# Designing a minibinder for Spirosoma acyl carrier protein

The target is the acyl carrier protein from Spirosoma: MHEEPVQRPTFDEFTLFIREVVGYPNRKAVTPETLFENDMGVTGDDGVDLLEATEKRFNTDWTDFRAVFNLKPDEYLFGPEGFGLFPLWWLGIGRKPIIRPLTVGELYAVVCRTMRA

The starting binder is: SKNELIEALIKIAKELVDYLVESFKKRSLMGSTEYAVFMALDLFEYLLSKNISEEQRKKVIDLKNRLEANLPKARGDPKIKKEIYERFKKLQ

All structures and effects here come from computation, not experiment.

## Round 1

The starting binder, our first parent, takes Y to F at position 19 and D to E at position 77. Y19, in helix 1, hydrogen-bonds to target D45; loop residue D77 sits against the like-charged target D64 and bonds to the target's F65 backbone. Is this pair neutral for binding?

No, it is predicted to be detrimental. F19 packs against target D45 and F83 but has no hydroxyl to donate, while E77 loses the backbone bond and stays near D64. Either loss could matter.

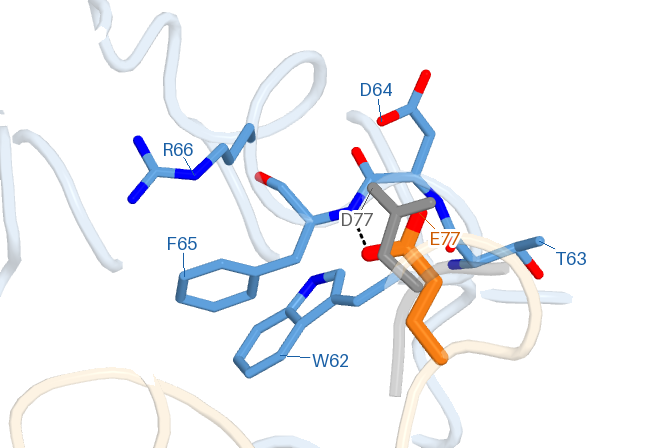
D to E at binder position 77, with the old side chain gray, the new one orange, and target residues, including D64 and F65, blue. Each close-up shows one of several predicted models, with close polar atoms joined by dashes; a bond that most other predictions lack is treated as absent in the text.

## Round 2

The same sites take Y to D at position 19 and D to Y at position 77, replacing the partners of target D45 and D64. Does this variant retain less affinity than the parent?

No, its computed affinity is about the same, and the parent stays. D19 trades target D45 for F83. Y77 removes the charge repulsion, hydrogen-bonds to target E55 and lies against W62 and F65, so gains and losses may cancel.

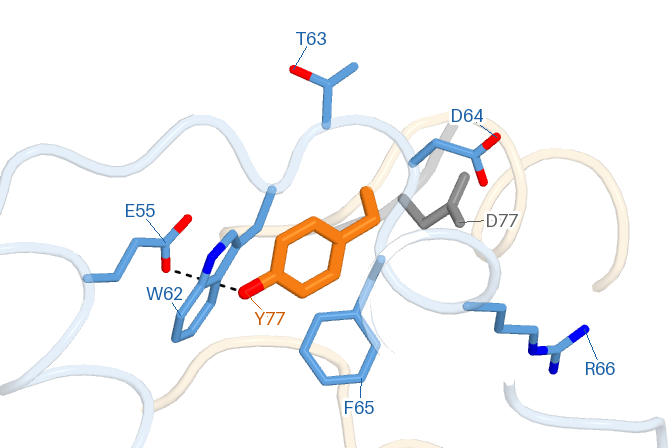
D to Y at binder position 77, with target E55, W62, D64 and F65.

## Round 3

Next come Y to T at position 19, S to N at position 28 and P to F at position 78. Y19 bonds to target D45, loop residue S28 holds target E52 through both backbone and side chain, and P78 in helix 4 rests on target T63. Is binding tightened or loosened?

Loosened, going by the prediction. T19 and F78 reach target F83 and F65 respectively, but N28 keeps only its backbone bond, and binder S32 and R75 lose their links to target D45 and E52. The new packing apparently cannot replace these polar contacts.

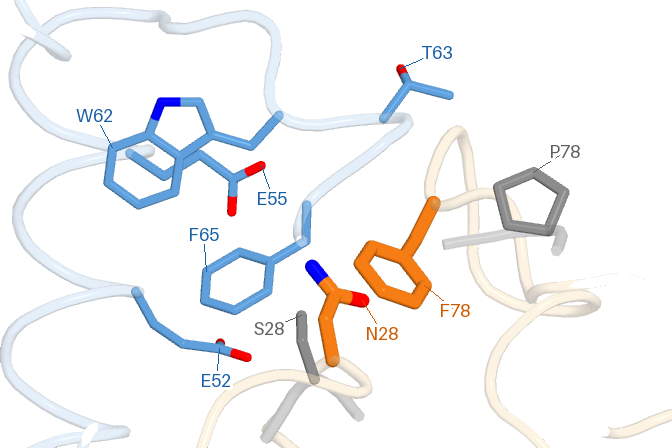
S to N at binder position 28 and P to F at 78, with target E52, T63 and F65.

## Round 4

Consider Y to E at position 35 and K to L at position 79. Y35, in helix 2, nestles against target Y76, P80 and P97, and K79 forms a salt bridge with target D64. What is the consequence for binding?

Predicted binding becomes weaker. L79 makes no lasting contact. E35 keeps the tyrosine's neighbors, but a charge among aromatic and proline rings is probably costly.

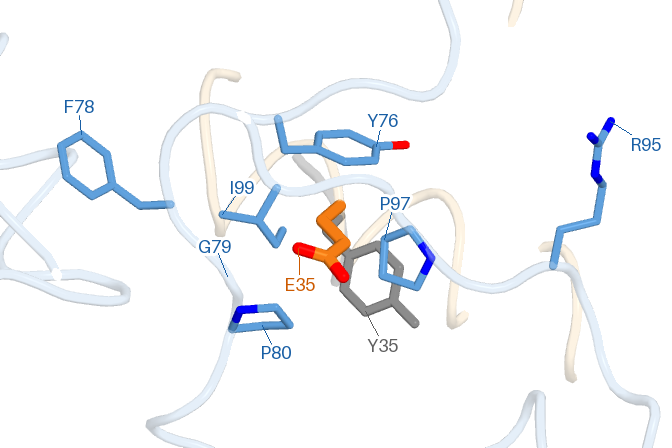
Y to E at binder position 35, with target Y76, P80 and P97.

## Round 5

Now take R to E at position 27 and Y to L at position 46. Loop residue R27 bridges target D45 and D49 and leans on V48; Y46, in helix 2, touches target I93. What is the impact on binding strength?

Modelled strength decreases sharply. L46 still meets target I93, although binder L9 no longer does. The likelier culprit is E27, which turns attraction to the target's aspartates into repulsion.

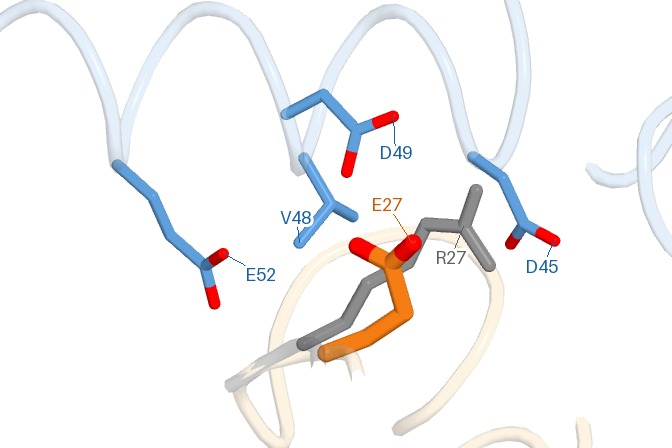
R to E at binder position 27, with target D45, V48 and D49.

## Round 6

This round pairs R to E at position 27 with D to Y at position 77, replacing the arginine at target D45 and D49 and the aspartate beside target D64. Is the combination neutral?

No, it is computed to be harmful. Y77 again finds target E55, W62 and F65, while E27 again faces like charges. Since Y77 was tolerated in round 2, suspicion falls on the charge reversal.

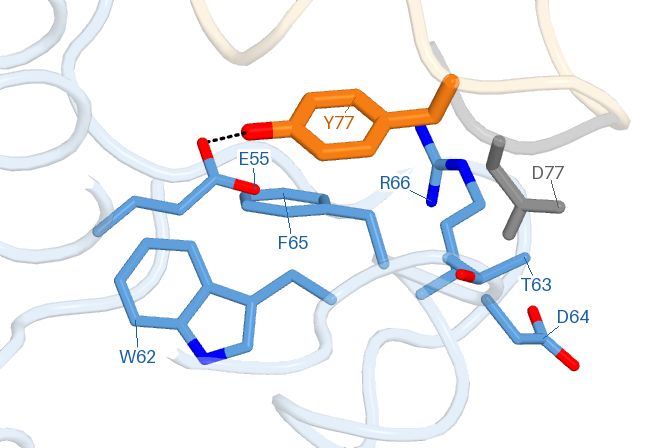
D to Y at binder position 77, with target E55, W62 and F65.

## Round 7

Here we have R to K at position 27, the partner of target D45 and D49, and M to V at position 30, a loop residue lying against target L51 and F65. Is less affinity retained than in the parent?

Yes, less is predicted. K27 keeps the charge but forms a salt bridge only with target D49, and the shorter V30 touches target V48 and F65 without reaching L51. Both may contribute.

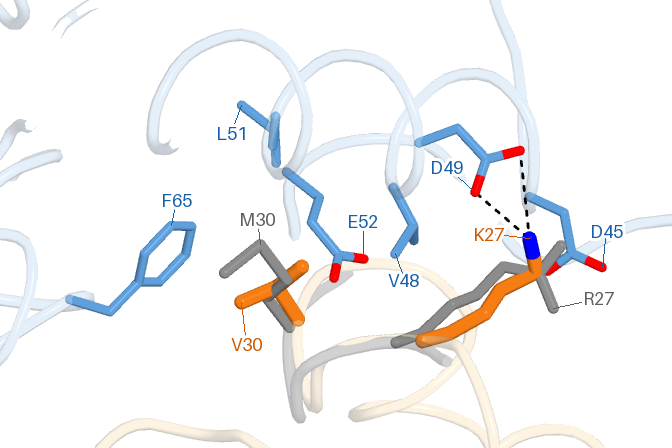
R to K at binder position 27 and M to V at 30, with target D45, D49, L51 and F65.

## Round 8

R to K at position 27, facing the target's aspartates, now accompanies A to K at position 36, a helix 2 site with no stable contact. Does binding tighten or loosen?

It loosens in the model. K27 pairs with target D49, while K36 pairs with D45 and touches F83. Even with both acids matched, these lysines seem a poor substitute for arginine's broad guanidinium group.

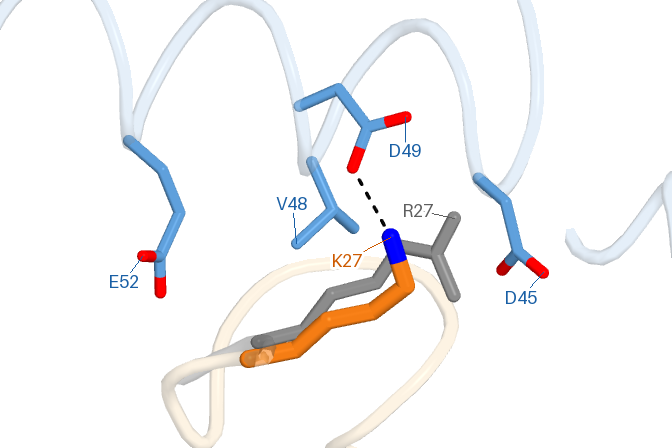
R to K at binder position 27, with target D45, V48 and D49.

## Round 9

Try Y to M at position 19 and T to D at position 33. Y19 bonds to target D45, and T33, in helix 2, only brushes target D45 and V48. What happens to binding?

It is expected to weaken. M19 scarcely reaches target D45, D33 sets a negative charge beside it, and binder S32 loses its bond to it. That aspartate plausibly suffers from trading donors for an acidic neighbor.

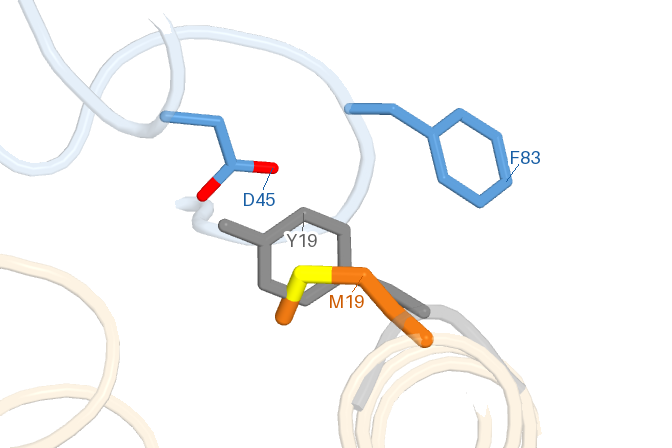
Y to M at binder position 19, with target D45 and F83.

## Round 10

The mutations are Y to F at position 35, against target Y76, P80 and P97, and P to A at position 78, against target T63. How is binding strength affected?

Predicted strength hardly changes, so the parent stands. F35 keeps the same packing, while A78 leaves the interface and binder K79 releases target D64. Those contacts, and the hydroxyl at position 35, look dispensable.

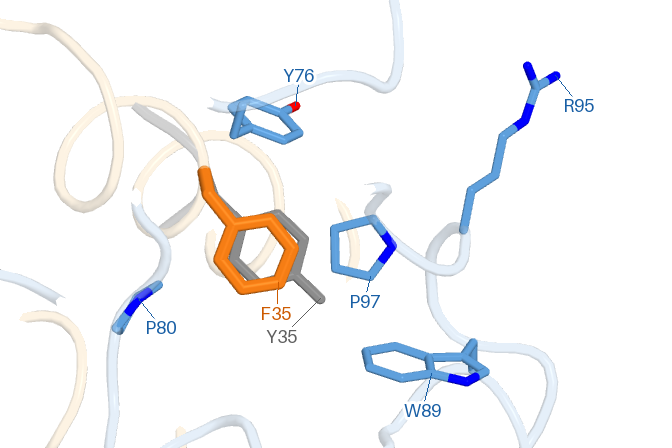
Y to F at binder position 35, with target Y76, P80 and P97.

## Round 11

Take S to P at position 32, M to Q at position 39 and K to Q at position 50. Early in helix 2, S32 touches target G44 and P80 and bonds to D45. Farther along, M39 contacts target L88, while loop residue K50 has no regular partner. Are these changes neutral?

No, they are predicted to be beneficial, and this variant becomes the parent. P32 fits against target G44, V48, F78 and P80, and proline generally suits a helix's first turn. Q39's amide bonds to the backbone of target G84 and F86, as methionine's side chain cannot. Q50 stays clear of the target, so the other two probably matter more.

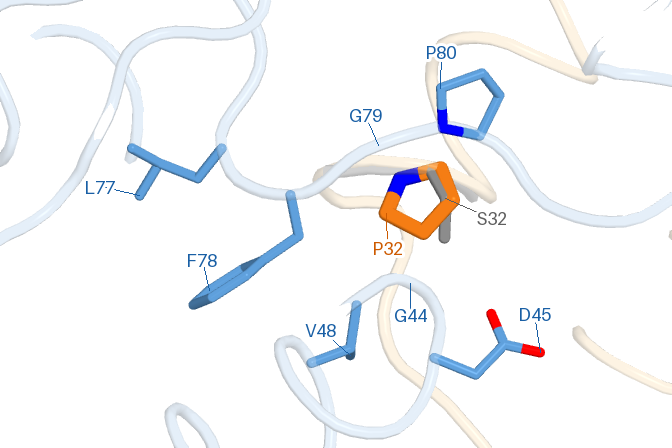
S to P at binder position 32, with target G44, V48, F78 and P80.

## Round 12

Helix 2 receives Y to Q at position 35, F to I at position 38 and Y to D at position 46. Y35 lies against target Y76, P80 and P97, F38 grazes target Y76, and Y46 meets target I93. Does the variant hold less affinity than the parent?

Yes, its modelled affinity is lower. I38 stays marginal, and Q35 adds a bond to the target's F78 backbone, but binder Q39 loses target G84. Q35 and D46 also put polar groups against greasy surfaces, a likely penalty.

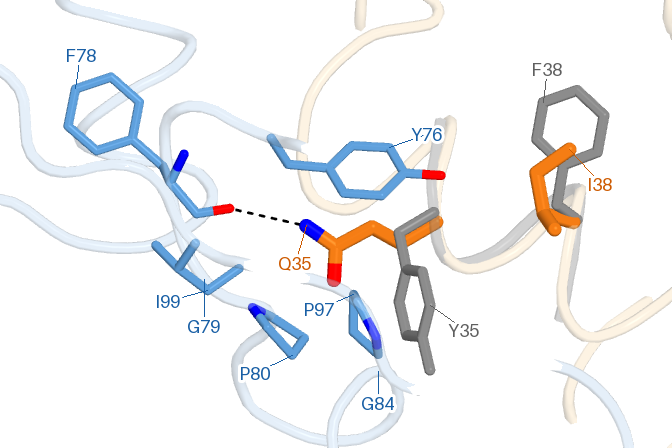
Y to Q at binder position 35 and F to I at 38, with target Y76, F78, P80 and P97.

## Round 13

Next are K to T at position 26, a loop site skimming target E52, and P to S at position 32, which sits against target G44, V48, F78 and P80. Is binding tighter or looser?

Looser, by the calculation. T26 remains peripheral. S32 hydrogen-bonds to target G44, D45 and F78 but gives up V48, and binder Q39 slips from target G84. Proline's fit may be worth more than the added bonds.

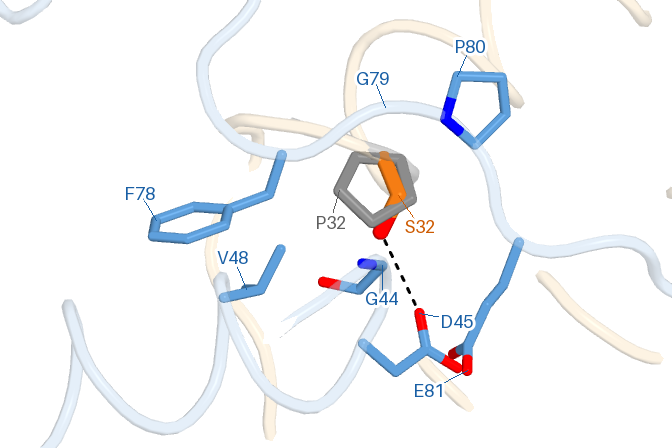
P to S at binder position 32, with target G44, D45, V48 and F78.

## Round 14

P to S at position 32 is now joined by Q to M at position 39 and I to T at position 80. P32 packs around target V48 and F78, Q39 bonds to the target's backbone, and I80, in helix 4, rests on target R66. What follows for binding?

Computed binding becomes weaker. S32 keeps only target G44 and D45, M39 returns to target L88, and T80 hardly meets R66. This supports the value of P32 and Q39, though T80 may share the blame.

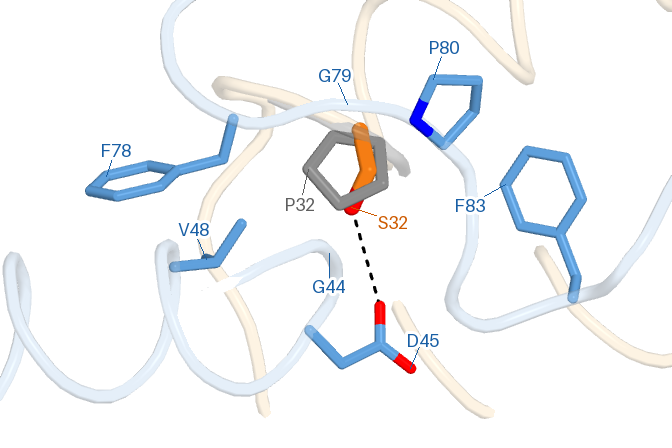
P to S at binder position 32, with target G44, D45, V48 and P80.

## Round 15

Consider E to G at position 15, where helix 1 touches target F83, and I to V at position 80, against target R66. What is the effect on binding strength?

Predicted strength increases, and both mutations pass into the parent. G15 only grazes target F83, V80 keeps R66, and binder R75 shifts from target E52 to E55, D61 and T63. Removing an acid from beside an aromatic ring may help, but the contacts give no clear explanation.

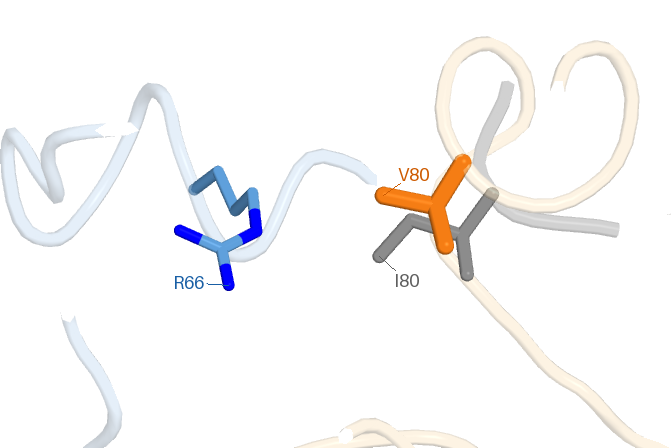
I to V at binder position 80, with target R66.

## Round 16

Now come T to I at position 33 and Y to L at position 35. T33 just brushes target D45, while Y35 contacts target Y76, P80 and P97. Is this a neutral step?

No, the model finds it beneficial, making this the new parent. I33 gains packing with target V48, and L35 keeps the tyrosine's partners. Hydrophobic side chains appear to suit both spots, though the credit cannot be divided.

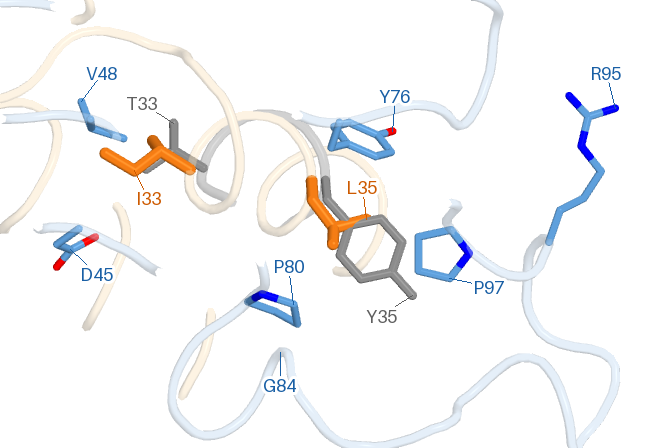
T to I at binder position 33 and Y to L at 35, with target V48, Y76, P80 and P97.

## Round 17

We try L to A at position 9, where helix 1 meets target I93, and F to P at position 38, in slight contact with target R66 and Y76. Does less affinity remain than in the parent?

Yes, far less is predicted. Neither new residue holds onto the target, and binder I12 loses target F83 and F86. A proline in the middle of helix 2 probably distorts it, compounding the lost hydrophobic contact.

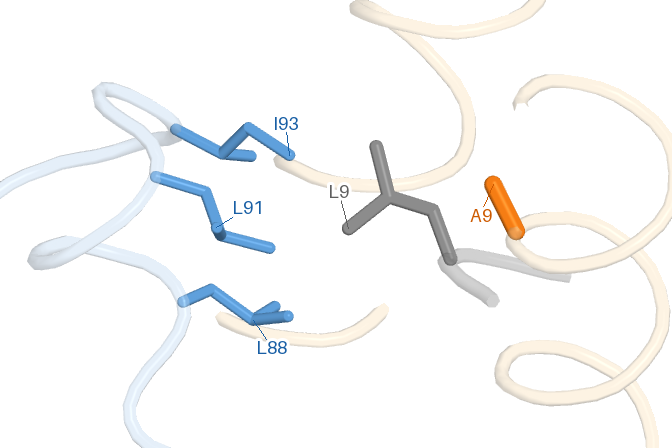
L to A at binder position 9, with target L88, L91 and I93.

## Round 18

Take K to A at position 26, R to L at position 27 and E to S at position 34. K26 skims target E52, R27 bridges target D45 and D49, and E34, in helix 2, pairs with target R66 and touches Y76. Is binding tightened or loosened?

Greatly loosened, according to the prediction. A26 stays marginal, L27 keeps its packing but cannot pair with the acids, and S34 lets go of target R66. The missing salt bridges are the likely cause.

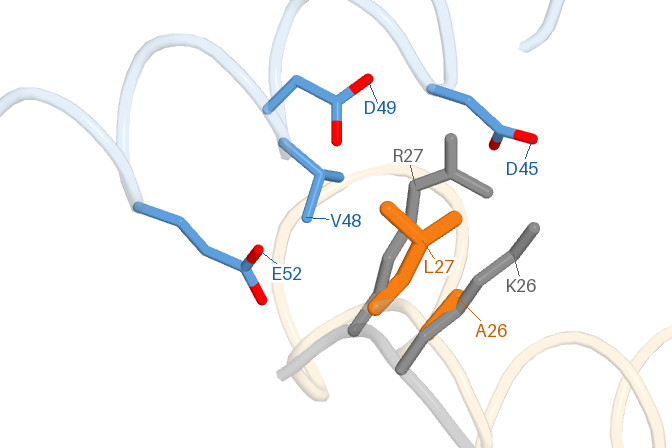
K to A at binder position 26 and R to L at 27, with target D45, D49 and E52.

## What this target wants

The best design is the parent from round 16, carrying G15, P32, I33, L35, Q39, Q50 and V80. It is predicted to bind far better than the starting binder, with a confidently modelled interface.

Its sequence is: SKNELIEALIKIAKGLVDYLVESFKKRSLMGPIELAVFQALDLFEYLLSQNISEEQRKKVIDLKNRLEANLPKARGDPKVKKEIYERFKKLQ

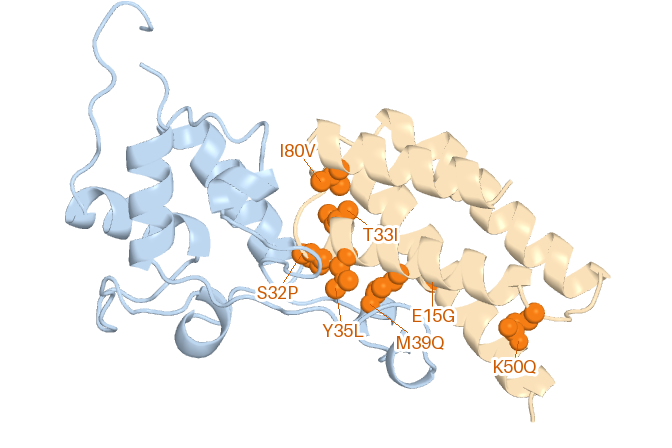
The final complex, with the target pale blue, the binder pale orange and the side chains that differ from the start as orange spheres.

The predictions favor arginine at binder position 27, spanning target D45 and D49; every variant replacing it fares worse, even with lysine. The best design also keeps Y19 on target D45, S28 on target E52 and E34 on target R66, although Y19 can be traded away alongside Y77.

Around these polar anchors, the models favor nonpolar packing: methionine at 30 against target L51 and F65, proline at 32 and isoleucine at 33 against V48, and leucine or an aromatic ring at 35 against Y76, P80 and P97. Glutamine at 39 offers a bond to the target's G84 backbone, while binder L9, I12, L43 and Y46 cover the hydrophobic stretch from target F83 to I93. Binder positions 77 to 79 look more forgiving.

The predictions argue against acids at binder positions 27 and 33, polar side chains at 35, a shortened side chain at 9 and proline in the middle of helix 2. Because the mutations come in groups, each of these preferences remains an inference.